The target was a bacterial CdiA-CT RNase A domain-containing protein from Anaerobutyricum hallii, possibly just one domain of it. Its site combined strands bearing aromatic and aliphatic side chains with neighbouring loops and helices that carried many charged ones.

Target sequence: MNERYEIQRELKKFFEKITLDNCGHLLQNHINKTEEQLKNRLKNNQKLEIVSSFYGSKAAIMQHIKDDLLSEDCLEQLTDYFLDQEWKDSYFLYFPIPEDIKAIAYSSSNKHNWDKGNLKCEEYIIIVKKAKNYIYSGKWTITSIFPFPVGFSCWSY

The starting design, a minibinder of 79 residues with three helices: QEEVRARIRALILRAARRIRAILDDFDDDDDDDDDDADELDSKILRVLMELVAEFRAQFSPEHHAEFKEQMRAAFRRRR

The predicted pose of the binder on its target:
């Protein structure tokens, strides 16, 4: 049994068991946030320029994210990332949002158009980071998952 | 068509270098706060929004497949 197979098996075990609580601020900031909540985040934190949220059943959204993380292409990318001992930086994953999951965003640079509507999100991003303190079998964390407002699906074709 | 591919590559590689620089600033902090992750996300989103806007301003929809291929290549770690 080679090292790549072992790592893919451990990745599968980890992703099959993840919950919304293990996905950075996904539940807190990016699921079912009202448009007023999104706008208020921008008003109250000048460091933020864009806020976004998925809409729908929490279970359906989480299952879609799990399906993307468990895809063959994603597992291969993350296996390469984990095997590369010199790769210290976070890893950036990029996925289309399926049409049955709605996601929107607001931008602080576009406040004059907020009353005309929100920005649609067609893609989402997952950021993964290798754990600094390897106390347990898990040697990485999901840092961020969020919808991306400028629609250009790199995976929809 | 080789000129178009090279122009698309140049746009994407510039954005990838900007994202790399953002990540380098944050990746080795021992005391990272979860609030700093929101700031990181916002900086990355700005770079991606600018990239897509530049691409749409310069290229027609027929070039979307080439852009996607090069996005995948640019954001994979290379040795």

All structures and outcomes were computed, and none was checked by experiment. At each step, one or more swaps were made in the best design so far.

The first step was L48V, in helix 2, where the leucine rested on target F148. The variant was predicted to come out level with the starting design, which was retained. Valine still reached F148, so a smaller hydrophobic side chain seemed sufficient.

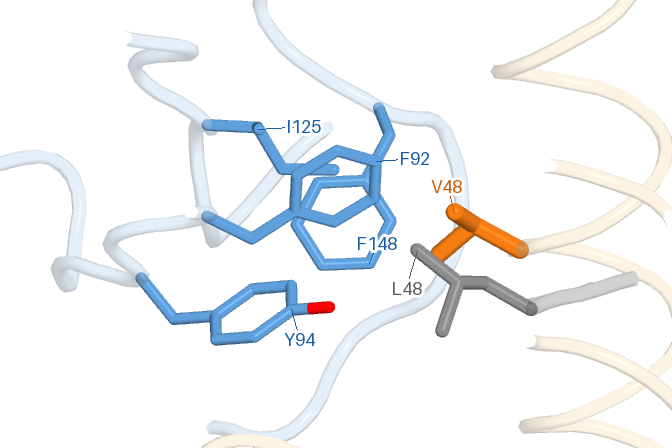
L48V is shown near target F92, Y94 and F148, with the old side chain gray, the new one orange and target residues blue. Each close-up shows one of several predicted models, with close polar atoms joined by dashes; the text goes by what most predictions agree on, which may be fewer bonds.

The second step combined E39F, R46A and R77K. Binder E39 and R46 formed salt bridges with target K47 and E49, respectively, while R77 grazed target Y91. Predicted binding was preserved, and the swaps were not kept. The new phenylalanine lay against target K47 and L48, the alanine still touched E49, and the lysine brushed W87. Added packing may have offset the lost bridges.

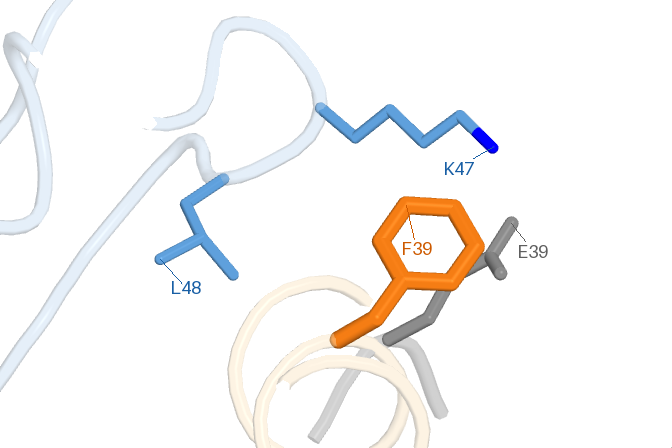
E39F is shown beside target K47 and L48.

Next came I44F and R72L. The isoleucine sat against target F92, and the arginine had no lasting partner. Their modelled effect was to reduce binding, and the variant could not be placed reliably. Phenylalanine may have crowded the target's aromatic surface, although neither swap was tried alone.

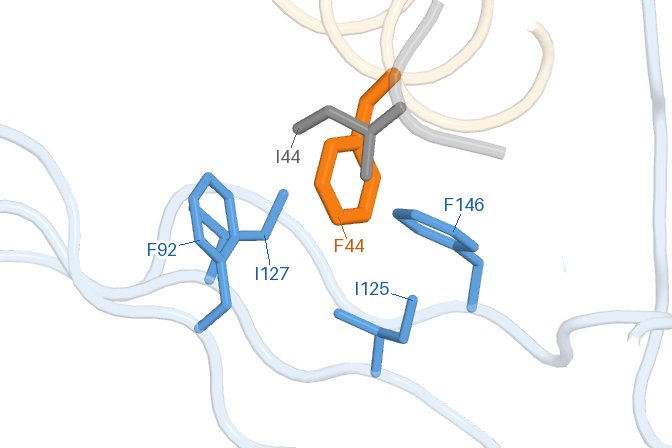
I44F is shown among target F92, I125, I127 and F146.

The fourth step made D41L, S42R and H64V. Binder D41 hydrogen-bonded to target S144, S42 to the backbone of target E49, and H64 touched target F152. Next to the best design so far, the variant was predicted to bind worse. Its placement was uncertain, but replacing two short hydrogen-bonding side chains with bulkier ones was a plausible cost.

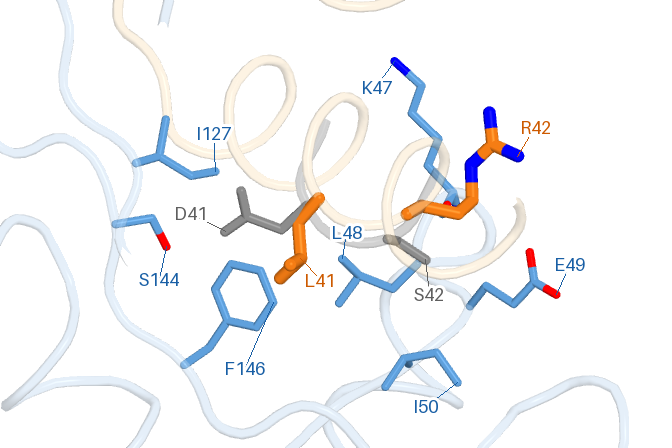
S42R and D41L are shown with target L48, E49, S144 and F146.

R72S then shortened a helix 3 residue that lacked a stable contact. With this swap, the binder was expected to hold the target much as before, and it was not adopted. Serine only skimmed target Y94, suggesting a peripheral position.

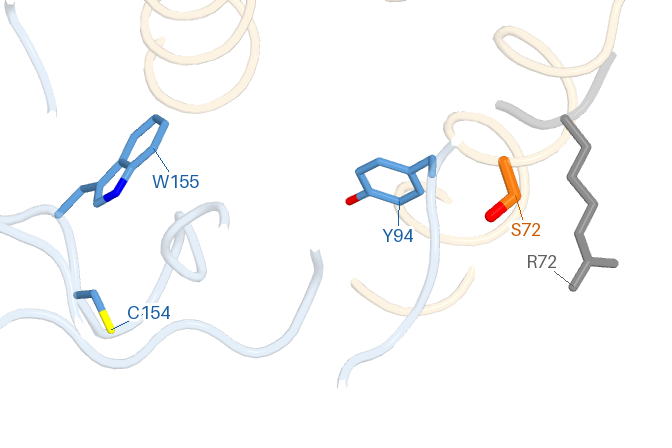
R72S is shown near target Y94, C154 and W155.

The sixth step, K68A, changed another helix 3 residue without a persistent partner. It was predicted to fall behind the best design so far, and no dependable complex emerged. The lysine's contacts in the starting design did not explain this.

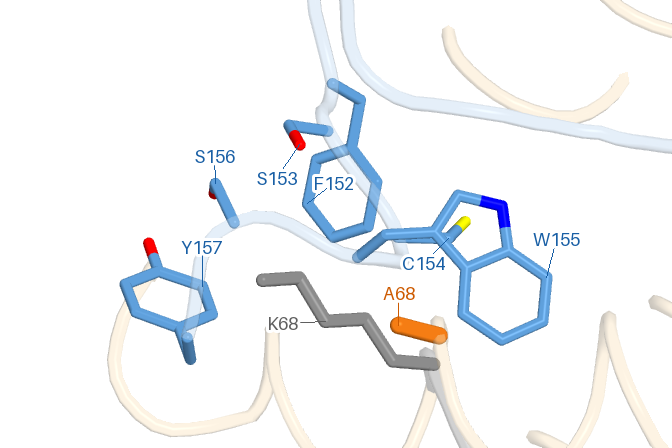
K68A is overlaid on the earlier design's pose, near target F152 through Y157.

D27Q, L48Y and R56M followed together. Binder D27 hydrogen-bonded to the backbone of target S90, close to the like charge of target D89; L48 contacted target F148, and R56 grazed target F152. The mutant's computed binding diminished, leaving its orientation unresolved. Tyrosine may have been too large for the leucine's place, though the other swaps could also have contributed.

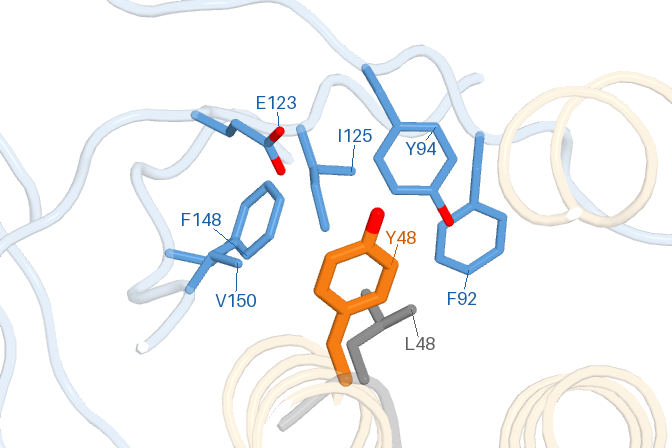
L48Y is shown with target F92, Y94, F148 and V150.

The eighth step paired two loop swaps, D34N and R78Q. The aspartate leaned on target H25, while the arginine made no regular contact. Their predicted effect was to improve binding, and both were carried forward. Binder N34 added a hydrogen bond to H25, and Q78 settled against target W87, Y91 and F92, hydrogen-bonding to the F92 backbone. Binder D27 also gained a salt bridge with target K129. Amides can both donate and accept hydrogen bonds, which may have suited these spots, but the credit could not be divided.

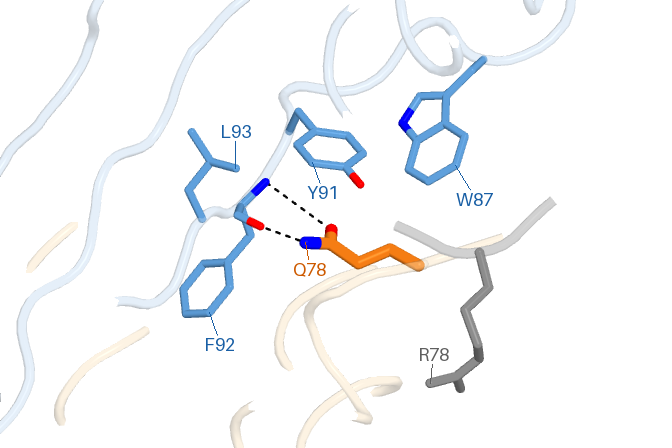
R78Q is shown by target W87, Y91 and F92, with the old binder laid onto the new pose.

L23M, L48D and F75Y were tried on this new background. Binder L23 touched target S90 and I127, L48 met target F148, and F75 lay on target F92 and Y94. Beside the best design so far, the variant was modelled as binding far worse, with no credible arrangement. Putting a charge against an aromatic surface was the likeliest cause, since burying a carboxylate strips it of water.

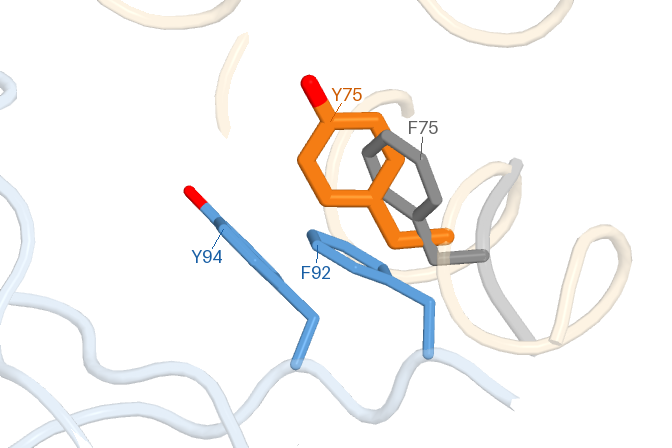
F75Y is overlaid on the earlier design's pose, beside target F92 and Y94.

The tenth step comprised D24E, L48V and Q78L. Binder D24 adjoined target D89, L48 touched target F148, and Q78 bonded to the target's F92 backbone. For this combination, the prediction was much looser binding and no settled position. L48V had been tolerated earlier, so suspicion fell on the loss of glutamine's hydrogen bond, or on a longer acid near D89.

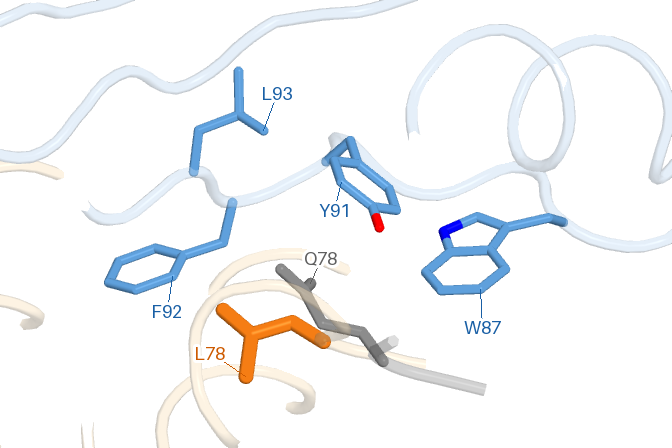
Q78L is overlaid on the earlier design's pose, by target W87, Y91 and F92.

K68Y replaced a lysine that by now formed a salt bridge with target E122. The variant was expected to trail the best design so far, and its contacts could not be assigned. Since alanine had also lost ground, the positive charge may have mattered, although the bridge had not been evident in the starting design.

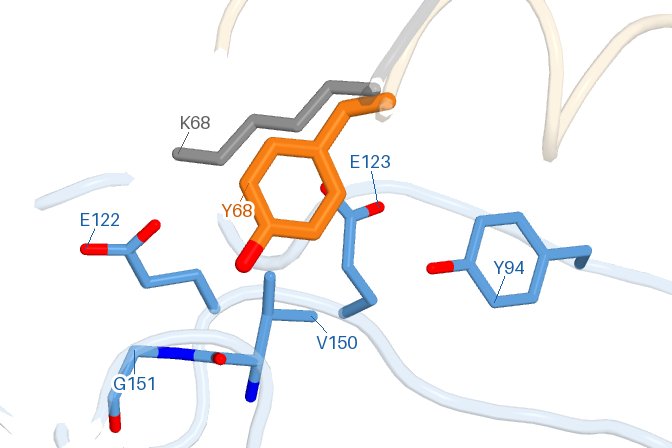
K68Y is overlaid on the earlier design's pose, near target Y94, E122 and V150.

The twelfth step introduced R20G, L40V and R56E. Binder R20 paired with target D89 and rested on W87, L40 touched target I127, and R56 lay on target F152. Predicted binding weakened, and the mutant had no well-defined fit. Glycine would remove a salt bridge and could loosen helix 1, but its share of the loss was unknown.

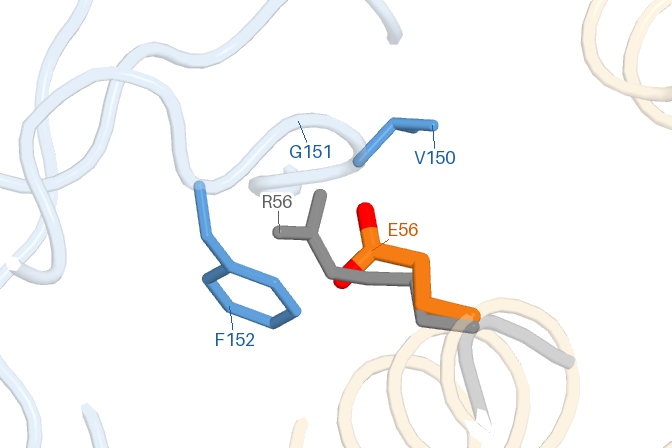
R56E is overlaid on the earlier design's pose, beside target V150, G151 and F152.

D41E lengthened, by one methylene, the helix 2 acid that hydrogen-bonded to target S144 and touched F146. Its computed effect was a large improvement in binding, and it became the best design so far. Glutamate kept both contacts while adding a hydrogen bond to target H30 and a salt bridge with target R41. The extra reach apparently outweighed losses elsewhere, including the bridge from binder D27 to target K129.

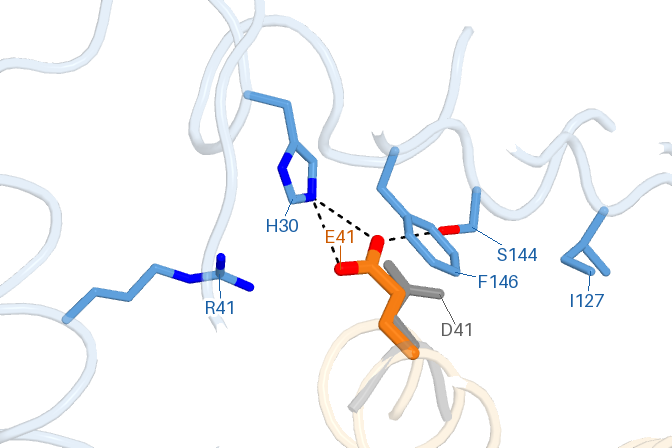
D41E is shown with target H30, R41, S144 and F146.

The fourteenth step made I12V, E41D and H64Y. Binder I12 had no consistent target contact, E41 held the polar network just described, and H64 touched target F152. Compared with the best design so far, the variant was predicted to bind far worse. Aspartate no longer reached target H30 or R41, while the tyrosine gained contacts with target V150 and G151. As this mirrored the preceding step, the shorter acid was probably responsible.

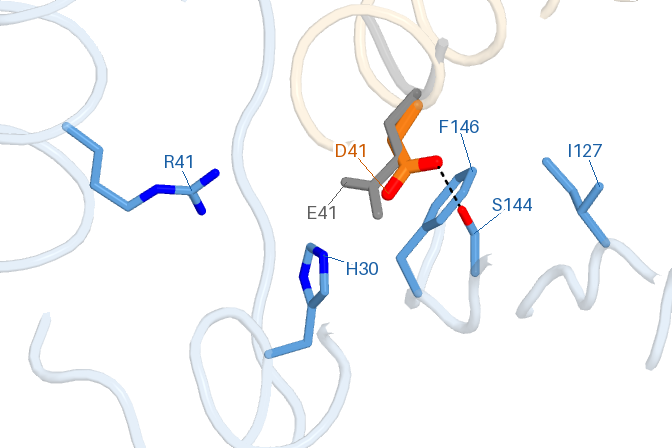
E41D is shown with target H30, R41, S144 and F146.

H64G, F67N and F75L then altered helix 3, where the first two residues lay against target F152 and the third against target F92 and Y94. This binder was expected to grip the target far more loosely. Its pose shifted, and binder G64 and N67 lost steady contact, although L75 kept both partners. Removing the rings around F152 likely contributed, perhaps along with a less stable helix.

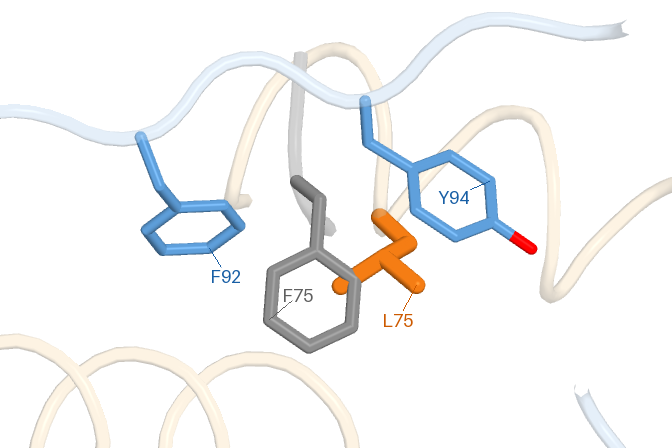
F75L is shown beside target F92 and Y94.

The sixteenth step, M71Y, exchanged a methionine resting on target Y94. It was predicted to come out behind the best design so far. Tyrosine retained Y94 and reached target V150, but binder R56 lost target F152 and binder K68 lost its bridge to target E122. The rigid ring may have displaced its neighbours.

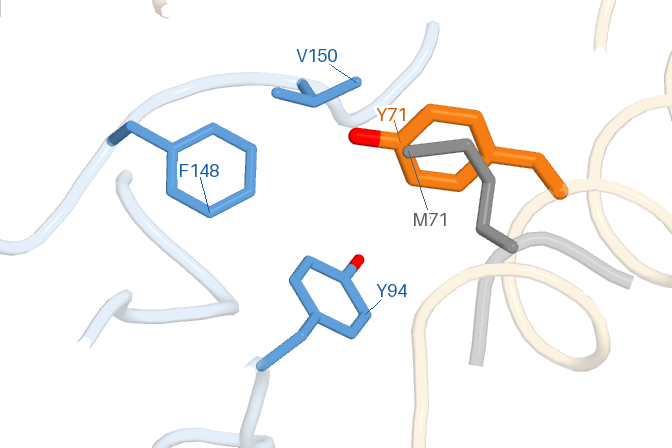
M71Y is shown among target Y94, F148 and V150.

R46K changed the helix 2 residue that paired with target E49. Modelled binding was essentially preserved, and the swap was set aside. Lysine formed the same salt bridge, so either base appeared to serve.

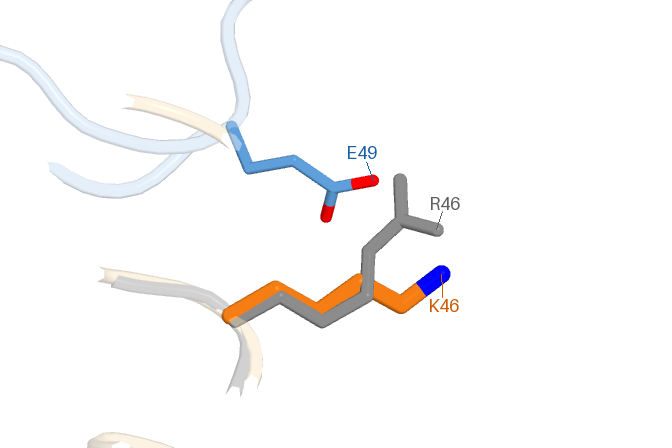
R46K is shown with target E49.

D38I replaced an aspartate that hydrogen-bonded to target H25 and N29 and formed a salt bridge with target R41. It did essentially nothing to predicted binding and was not retained. Isoleucine nestled against target H25 and L48, suggesting that nonpolar contact could substitute for those polar bonds.

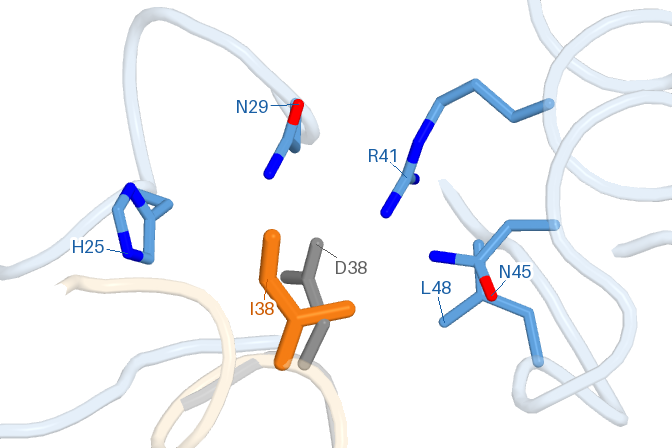
D38I is shown near target H25, N29, R41 and L48.

The nineteenth step combined S42D, R46K and A53V. Binder S42 touched target L48 and bonded to the K47 backbone, R46 paired with target E49, and A53 had no steady partner. Next to the best design so far, the variant was predicted to bind better, and all three swaps were kept. Binder D42 hydrogen-bonded to the backbone of target E49 and I50, K46 touched E49 without a salt bridge, and V53 reached target H112 and W114. Because R46K alone had been neutral, the gain probably came from the aspartate, the valine or both.

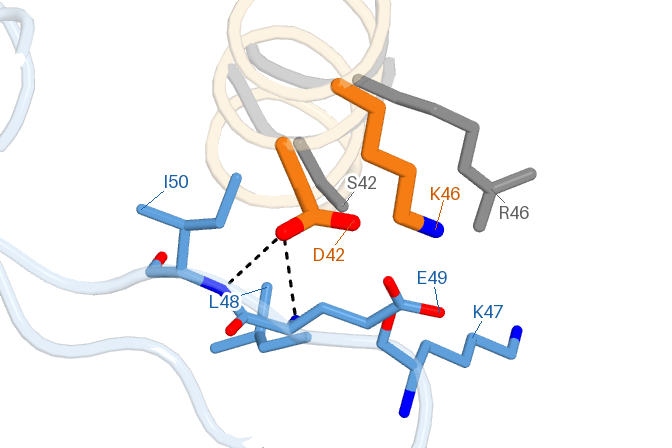
S42D and R46K are shown along target K47, L48, E49 and I50.

This design was the best overall. It carried D34N, D41E, S42D, R46K, A53V and R78Q, and was predicted to bind far better than the start, with a confidently modelled interface.

Final sequence: QEEVRARIRALILRAARRIRAILDDFDDDDDDDNDDADELEDKILKVLMELVVEFRAQFSPEHHAEFKEQMRAAFRRQR

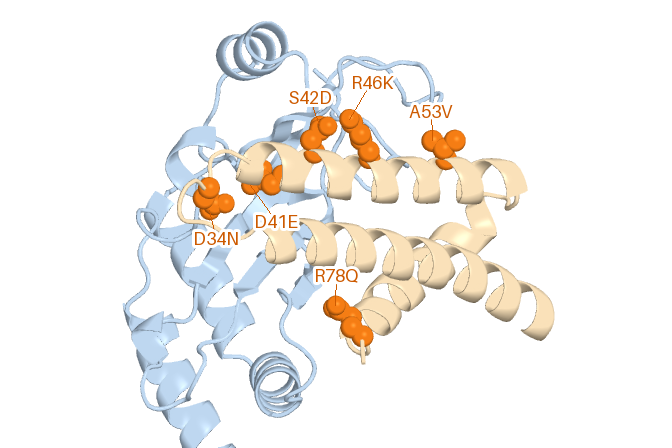
The final complex is shown with the target pale blue, the binder pale orange and side chains that differ from the start as orange spheres.

Taken together, the predictions favoured a hydrophobic centre, with binder I44, L45, L48, M71 and F75 covering target F92, Y94, F146 and F148, and rings at binder positions 64 and 67 meeting target F152. Around it, the clearest preference was for glutamate at binder position 41, long enough to reach both target H30 and S144. Amides at binder positions 34 and 78, aspartate at 42 and valine at 53 were also favoured, though only in combinations. Lysine was preferred at 68, whereas positions 38, 39, 46 and 72 tolerated quite different side chains. The predictions argued against tyrosine at 71 and a shorter acid at 41 and, less directly, against charge or added bulk in the hydrophobic centre, glycine in the helices, and leucine in place of the hydrogen-bonding residues at 41 and 78.